Designing an antibody fragment against NifT

NifT is a small nitrogen fixation protein, here from Bacillaceae, and the sequence used may cover just one domain of it. The site in question consists mostly of beta strands, with adjoining loops, and mixes hydrophobic and charged side chains.

Target sequence: MLYMKVTRNFDVKTEKQTFEFIKGKLYPIETMVEDTITVVVDDPTGYWGGRIRLSMTNEADFIIVAHPQAQV

The binder is an antibody Fv with a heavy chain (HC) and a light chain (LC).

Starting design: VH: QVQLVQSGAEVKKPGSSVKVSCKASGGSLSYGGLSWVRQAPGQGLEWMGWILPKYGITNYAQKFQGRVIITADESSNTAYMELNSLKSEDTAVYYCAKPGSYIDPDTGKKKYDPDTIWGQGTMVTVSS VL: DIVLTQTPLSLPVSLGDQASISCRSSQSLLDIFGDTYLHWYLQKPGQSPKLLIYKVSNRYSGVPDRFSGSGSGTDFTLKISRVEAEDLGVYFCSQPGPLGQYTFGAGTKLELK

Computed backbone of the complex, before any changes:
Amino acid sequence: MLYMKVTRNFDVKTEKQTFEFIKGKLYPIETMVEDTITVVVDDPTGYWGGRIRLSMTNEADFIIVAHPQAQV
Amino acid sequence: QVQLVQSGAEVKKPGSSVKVSCKASGGSLSYGGLSWVRQAPGQGLEWMGWILPKYGITNYAQKFQGRVIITADESSNTAYMELNSLKSEDTAVYYCAKPGSYIDPDTGKKKYDPDTIWGQGTMVTVSS
Amino acid sequence: DIVLTQTPLSLPVSLGDQASISCRSSQSLLDIFGDTYLHWYLQKPGQSPKLLIYKVSNRYSGVPDRFSGSGSGTDFTLKISRVEAEDLGVYFCSQPGPLGQYTFGAGTKLELK
């Protein structure tokens, strides 16, 4: 199982909602397709469908780790 | 634009190993993943495995698990595919391939290009 | 694992004919974001594959408008409205799987009668 580990806070915005990714948190990676990853998010409102797609081309704010207990 | 240049053709005996190189130029190998795909004469394309060069994370097709080793060296901007215990059925052209990218002139950031960048192919012939 | 099944495996044509190639997936390729990563490539002898159509129906830059892609879910079609000599070769459908895998159809050889 691969995980995205956030190294610096960042957000994803639409016209209606913002999701904030928090430094130090791990988000499971469900898929990697071409240059994108899809991460599983805590989404109590359901607005995001429990999933957010992110580009790997701008990896300043996160790294990819292979194990949930791995420390970076 | 990124280009992928592979090492030259090889002739190998059964039971030996081959290591094919794939050097990126005009861009960084570390952007995205890189796949190795082979094509036996007159046959279709067969995905062998993939690497994220920045992290060294690999994923191999079940058929090649235990025989293939994919590596990358960021300092030389080169990926490698090693196939061990060669058989005559491994005779094929071996390609490296990666997602395309370009630098957005407005932001200076890399952007995805749907065109896949392929190396020129490396013929590996396994015969006694 | 996802299997892509192309039909036909060989498609003999005359120049100027319309050609149609089918790709069927063992599972739906529609993702939760509404995208379908089904691509079409042409490979000419001695060359690497070249992208024609990405994400079902989008022509890549420089691809003539006689090429069109369509389909959804599990069934996809590549059409060539008027075959030209430069269109001869082997056509592959392809999809990226999770965690960097790629699946290819077996190919369809477009050749002269």

All structures and binding outcomes here are computed predictions, not measurements. Numbering runs sequentially along each chain, without an antibody numbering scheme. Each trial makes one or two swaps in the best design so far, the template, and is compared with it.

What does histidine do in place of HC Tyr31, which rests against NifT's Thr57 from CDR-H1? The model sees about the same prospect of binding, so tyrosine stays. Histidine makes no lasting contact with the target, suggesting that this touch on Thr57 contributes little.

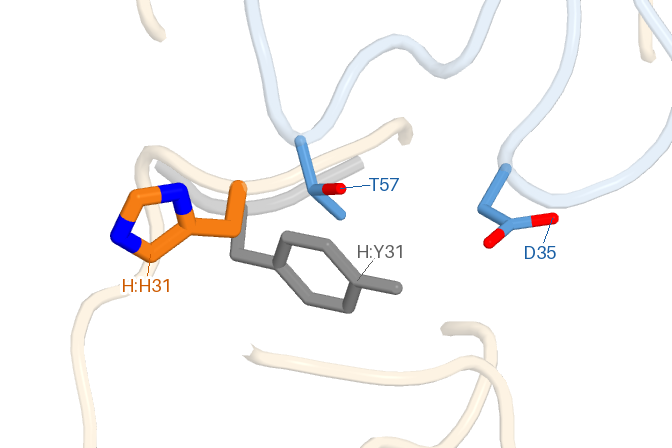
Histidine (orange) in place of HC Tyr31 (gray), with NifT's Asp35 and Thr57 (blue). Only one of the repeated predictions is pictured each time, with dashes for its possible hydrogen bonds; the text counts only contacts that most of the models share.

How about histidine in place of HC Tyr55, together with leucine in place of LC Phe33? The CDR-H2 tyrosine hydrogen-bonds to NifT's Glu59 and lies against it, Ile63 and Ile64. The CDR-L1 phenylalanine covers NifT's Thr38, Arg51, Ile52 and Arg53. The pair roughly ties with the template in silico and is not kept. Histidine preserves most of tyrosine's contacts and adds a hydrogen bond to the Ile64 backbone, while leucine reaches only Arg53. A gain may offset a loss, but the trial cannot separate them.

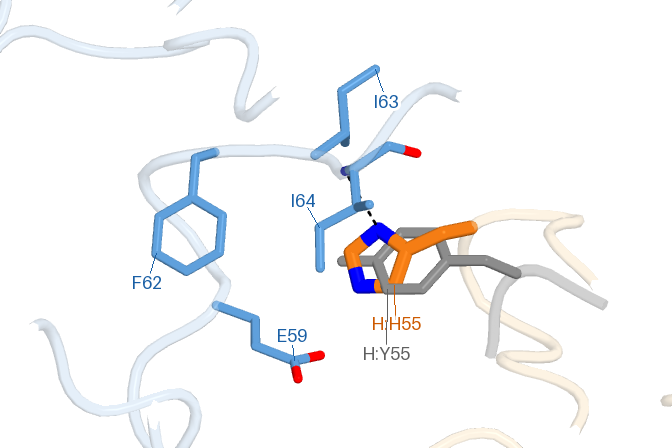
Histidine in place of HC Tyr55, with NifT's Glu59, Phe62, Ile63 and Ile64.

What follows from tyrosine in place of HC Ser101 and glutamate in place of LC Gln101? The old residues, in CDR-H3 and CDR-L3, have no consistent contact with NifT. This design is more likely to bind, by the model, and becomes the template. Neither new side chain settles against the target, so contacts do not explain the gain, and neither swap can take sole credit.

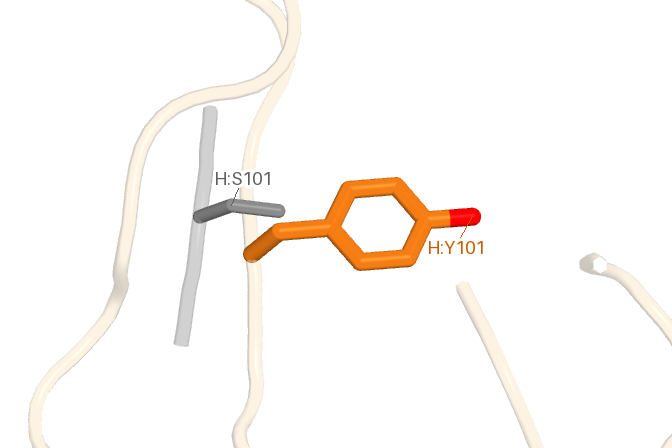
Tyrosine in place of HC Ser101, with no NifT residue near enough to show.

How does isoleucine fare in place of HC Leu52, the CDR-H2 residue spanning NifT's Met32 and Ile64? It underperforms in silico, and leucine remains. Isoleucine still meets Met32 but loses Ile64. The two side chains are the same size, so branching nearer the backbone probably gives the poorer fit across this hydrophobic patch.

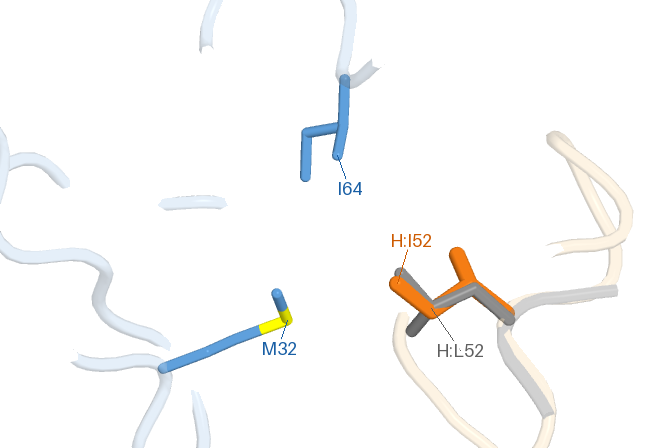
Isoleucine in place of HC Leu52, with NifT's Met32 and Ile64.

What about phenylalanine in place of LC Tyr37, which leans on NifT's Val33 and Glu34 from CDR-L1? Predicted binding hardly moves, and the template stands. Phenylalanine touches the same residues, which implies that the ring matters more here than the hydroxyl.

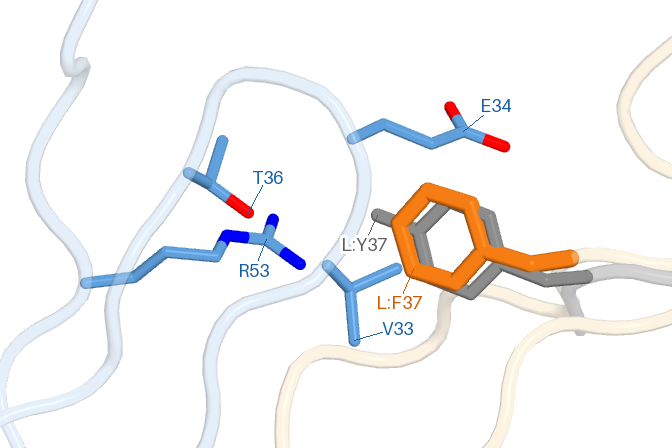
Phenylalanine in place of LC Tyr37, with NifT's Val33, Glu34, Thr36 and Arg53.

And phenylalanine in place of HC Tyr55? In the current template, this tyrosine sits against NifT's Ile63 and Ile64. By the model, the variant is less likely to bind, so it is dropped. The ring keeps both neighbours, though nearby HC Ile57 loses contact with NifT's Ala66. Since histidine is tolerated in the earlier pair, a polar group may help here, although the template shows no steady hydrogen bond from it.

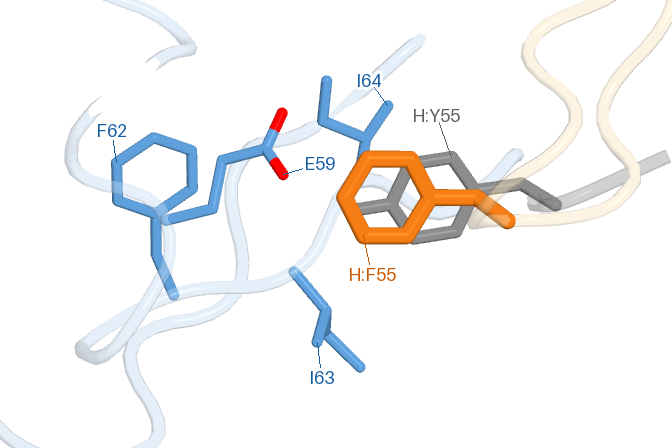
Phenylalanine in place of HC Tyr55, with NifT's Glu59, Phe62, Ile63 and Ile64.

What happens with proline in place of LC Gly97, a CDR-L3 residue that only grazes NifT's Met32 and Val33? The template outperforms it in silico and keeps its glycine. Proline just brushes Met32, and the surrounding contacts shift. LC Leu99 now meets Met32, but LC Pro96 leaves Val33, and LC Pro98 and LC Gly100 lose their backbone hydrogen bonds with Met32. Proline's rigid ring probably prevents the loop shape needed to pair with this strand.

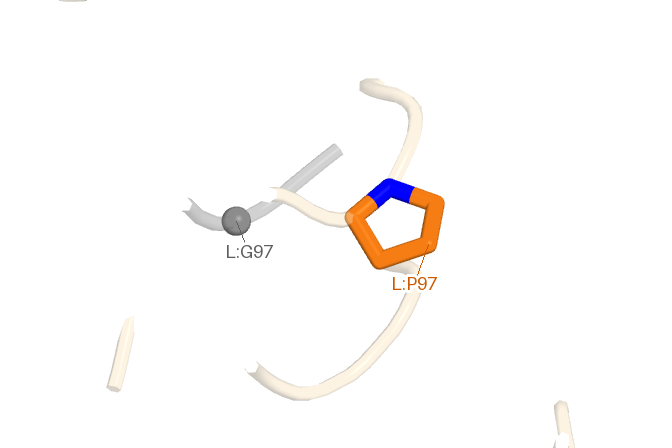
Proline in place of LC Gly97, with no NifT residue near enough to show.

What is the effect of tyrosine in place of LC His39, which hydrogen-bonds to NifT's Glu34 from CDR-L1? The prediction is essentially level, and histidine is retained. Tyrosine also bonds to Glu34, while LC Phe33 picks up contact with NifT's Arg51. Either donor seems adequate for this carboxylate.

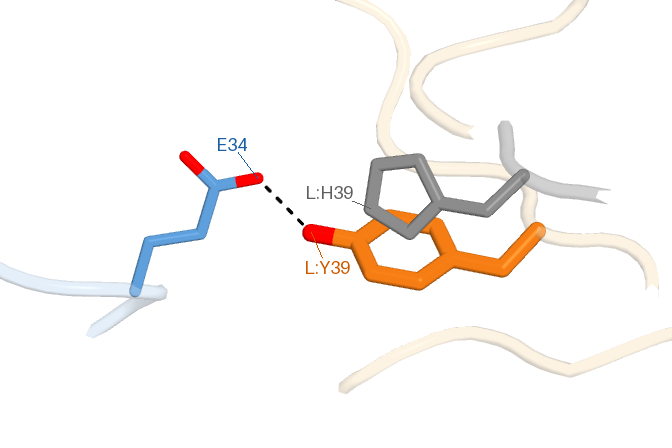
Tyrosine in place of LC His39, with NifT's Glu34.

How does valine do in place of LC Leu99, which lies against NifT's Thr31 from CDR-L3? Binding becomes less likely, by the model, and the swap is discarded. Valine loses Thr31 and only skims NifT's Leu2 and Met32. It is probably too short to cover the same surface.

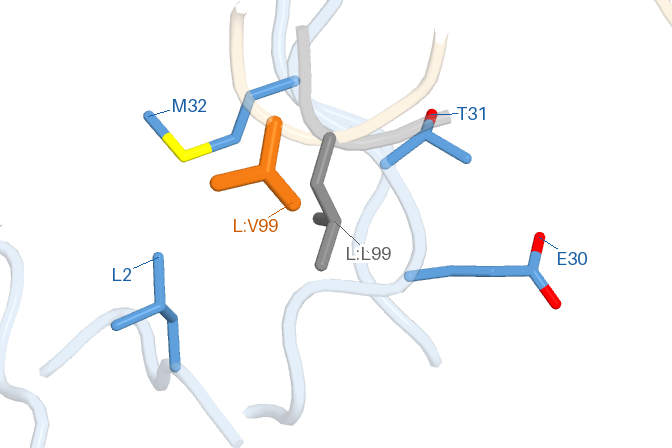
Valine in place of LC Leu99, with NifT's Leu2, Glu30, Thr31 and Met32.

What comes of glycine in place of HC Leu52, the residue across NifT's Met32 and Ile64? This design underperforms by a wide margin in silico, so leucine stays. The model cannot place the binder with confidence, leaving no contacts to read. Taken with the isoleucine trial, this suggests that the patch needs hydrophobic bulk of a particular shape, though glycine may also loosen the loop.

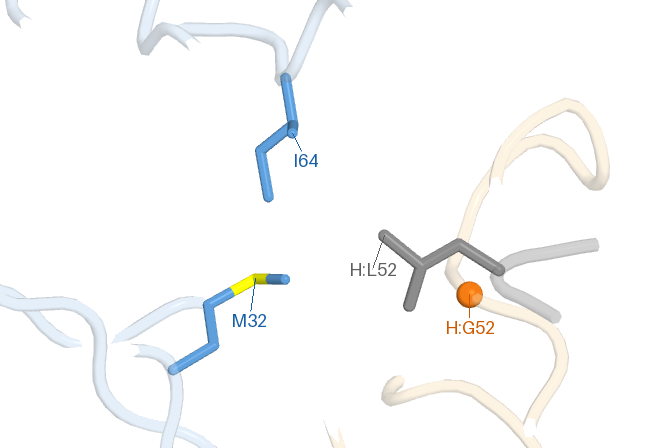
Glycine in place of HC Leu52, with NifT's Met32 and Ile64.

What about tryptophan in place of LC Phe33, which in this template touches NifT's Thr38 and Arg53? It outperforms the template in silico and is carried forward. Tryptophan spreads over Thr38, Arg51, Ile52 and Arg53 and hydrogen-bonds to Thr38, while LC Asp31 gives up its salt bridge with Arg53. The broad indole ring likely suits the arginines, which often stack against aromatic faces, and its NH offers a donor that phenylalanine lacks.

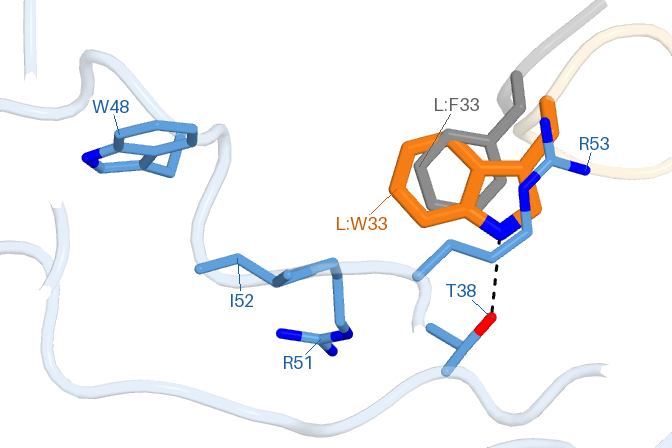
Tryptophan in place of LC Phe33, with NifT's Thr38, Trp48, Arg51, Ile52 and Arg53.

What if tyrosine goes in place of LC Trp33, and asparagine in place of LC Leu99? The tryptophan holds the patch just described, and the leucine meets NifT's Thr31. The result is far less likely to bind, by the model, and both swaps are set aside. No reliable arrangement of the complex emerges. A smaller ring and a polar replacement for leucine may weaken both patches, but either swap could be responsible.

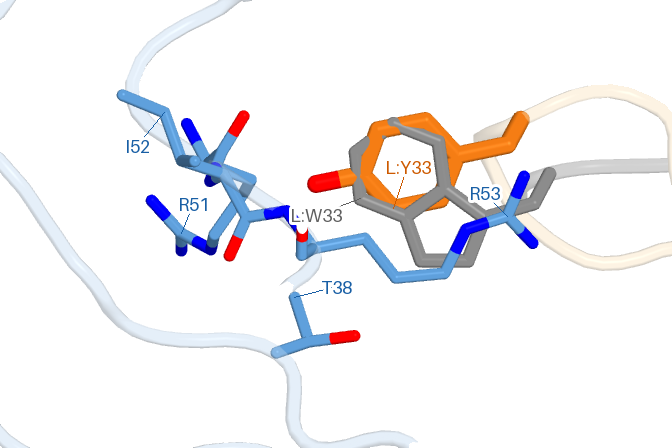
Tyrosine in place of LC Trp33, with NifT's Thr38, Arg51, Ile52 and Arg53.

How does threonine fare in place of HC Lys110, whose backbone hydrogen-bonds to NifT's Asn58 from CDR-H3? The two designs come out about even in silico, and lysine remains. Threonine loses that bond and makes only glancing contact with NifT's Thr57, hinting again that this target loop contributes little.

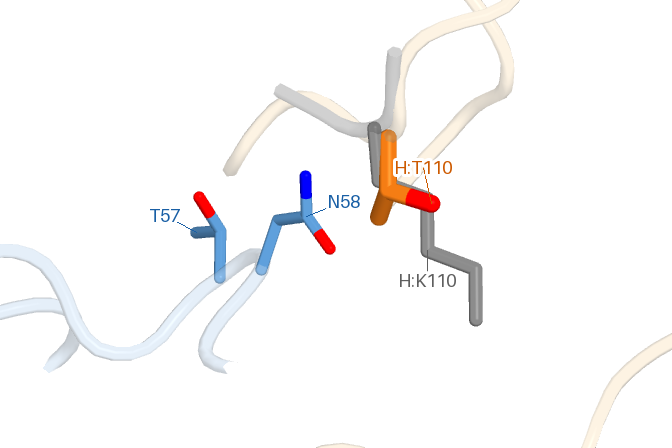
Threonine in place of HC Lys110, with NifT's Thr57 and Asn58.

What does serine do in place of LC Gly100, the CDR-L3 residue bonded backbone to backbone with NifT's Met32? The model rates it more likely to bind, making this the new template. Serine keeps that bond and adds one from its side chain to the Met32 backbone, while LC Pro98 gains contact with NifT's Thr31. HC Tyr112 and LC His39 lose their hydrogen bonds to NifT's Glu34. The small hydroxyl plausibly secures the loop against the strand enough to outweigh those losses.

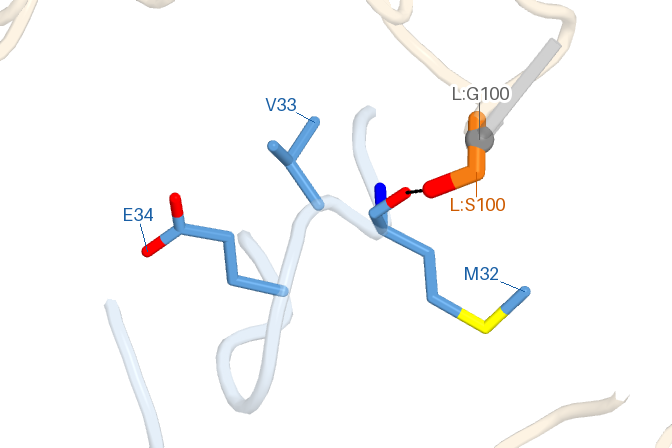
Serine in place of LC Gly100, with NifT's Met32, Val33 and Glu34.

What happens with asparagine in place of HC Asp115, a CDR-H3 residue with no persistent target contact? Predicted binding is much the same, and aspartate stays. Asparagine does not engage NifT either, so the charge here appears unimportant.

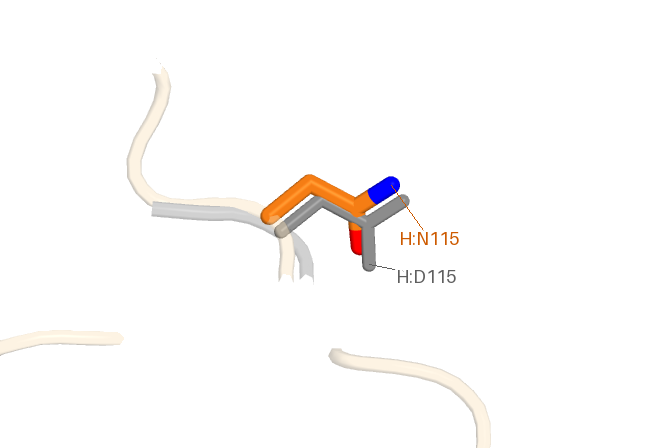
Asparagine in place of HC Asp115, with no NifT residue near enough to show.

The best design overall carries tyrosine in place of HC Ser101, tryptophan in place of LC Phe33, serine in place of LC Gly100 and glutamate in place of LC Gln101. It far outperforms the starting design in silico, with a moderately confident predicted interface.

Final design: VH: QVQLVQSGAEVKKPGSSVKVSCKASGGSLSYGGLSWVRQAPGQGLEWMGWILPKYGITNYAQKFQGRVIITADESSNTAYMELNSLKSEDTAVYYCAKPGYYIDPDTGKKKYDPDTIWGQGTMVTVSS VL: DIVLTQTPLSLPVSLGDQASISCRSSQSLLDIWGDTYLHWYLQKPGQSPKLLIYKVSNRYSGVPDRFSGSGSGTDFTLKISRVEAEDLGVYFCSQPGPLSEYTFGAGTKLELK

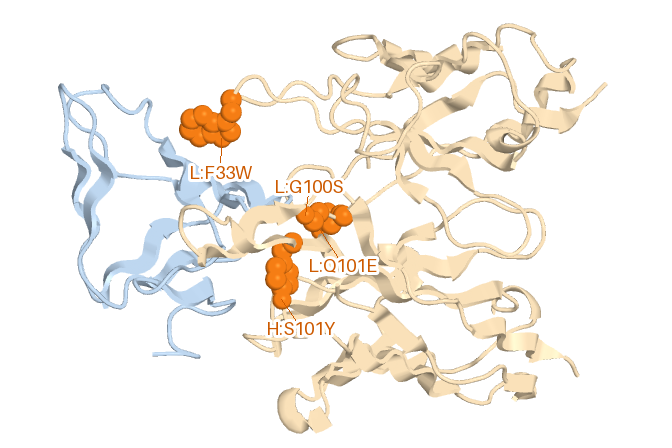
The final complex, with NifT in pale blue, the binder in pale orange and the side chains that differ from the start as orange spheres.

So what does NifT want from a binder? The predictions favor covering its hydrophobic Met32, Ile63 and Ile64 with CDR-H2, using leucine at HC 52 and a ring with a polar group at HC 55, supported by HC Trp50 and HC Ile57. Over NifT's Thr38, Arg51 and Arg53, they favor tryptophan at LC 33, with LC Asp35 supplying a salt bridge. Along the target strand from Thr31 to Val33, they favor a backbone-pairing CDR-L3 with glycine at LC 97, leucine at LC 99 and serine at LC 100. HC Tyr101 and LC Glu101 are favored as a pair, for reasons the contacts do not reveal.

There seems to be more freedom at HC 31, 110 and 115 and at LC 37 and 39. By the model, the things to avoid are reshaping or removing the HC Leu52 side chain, stripping the hydroxyl from HC Tyr55, shortening LC Leu99 and stiffening LC 97 with proline.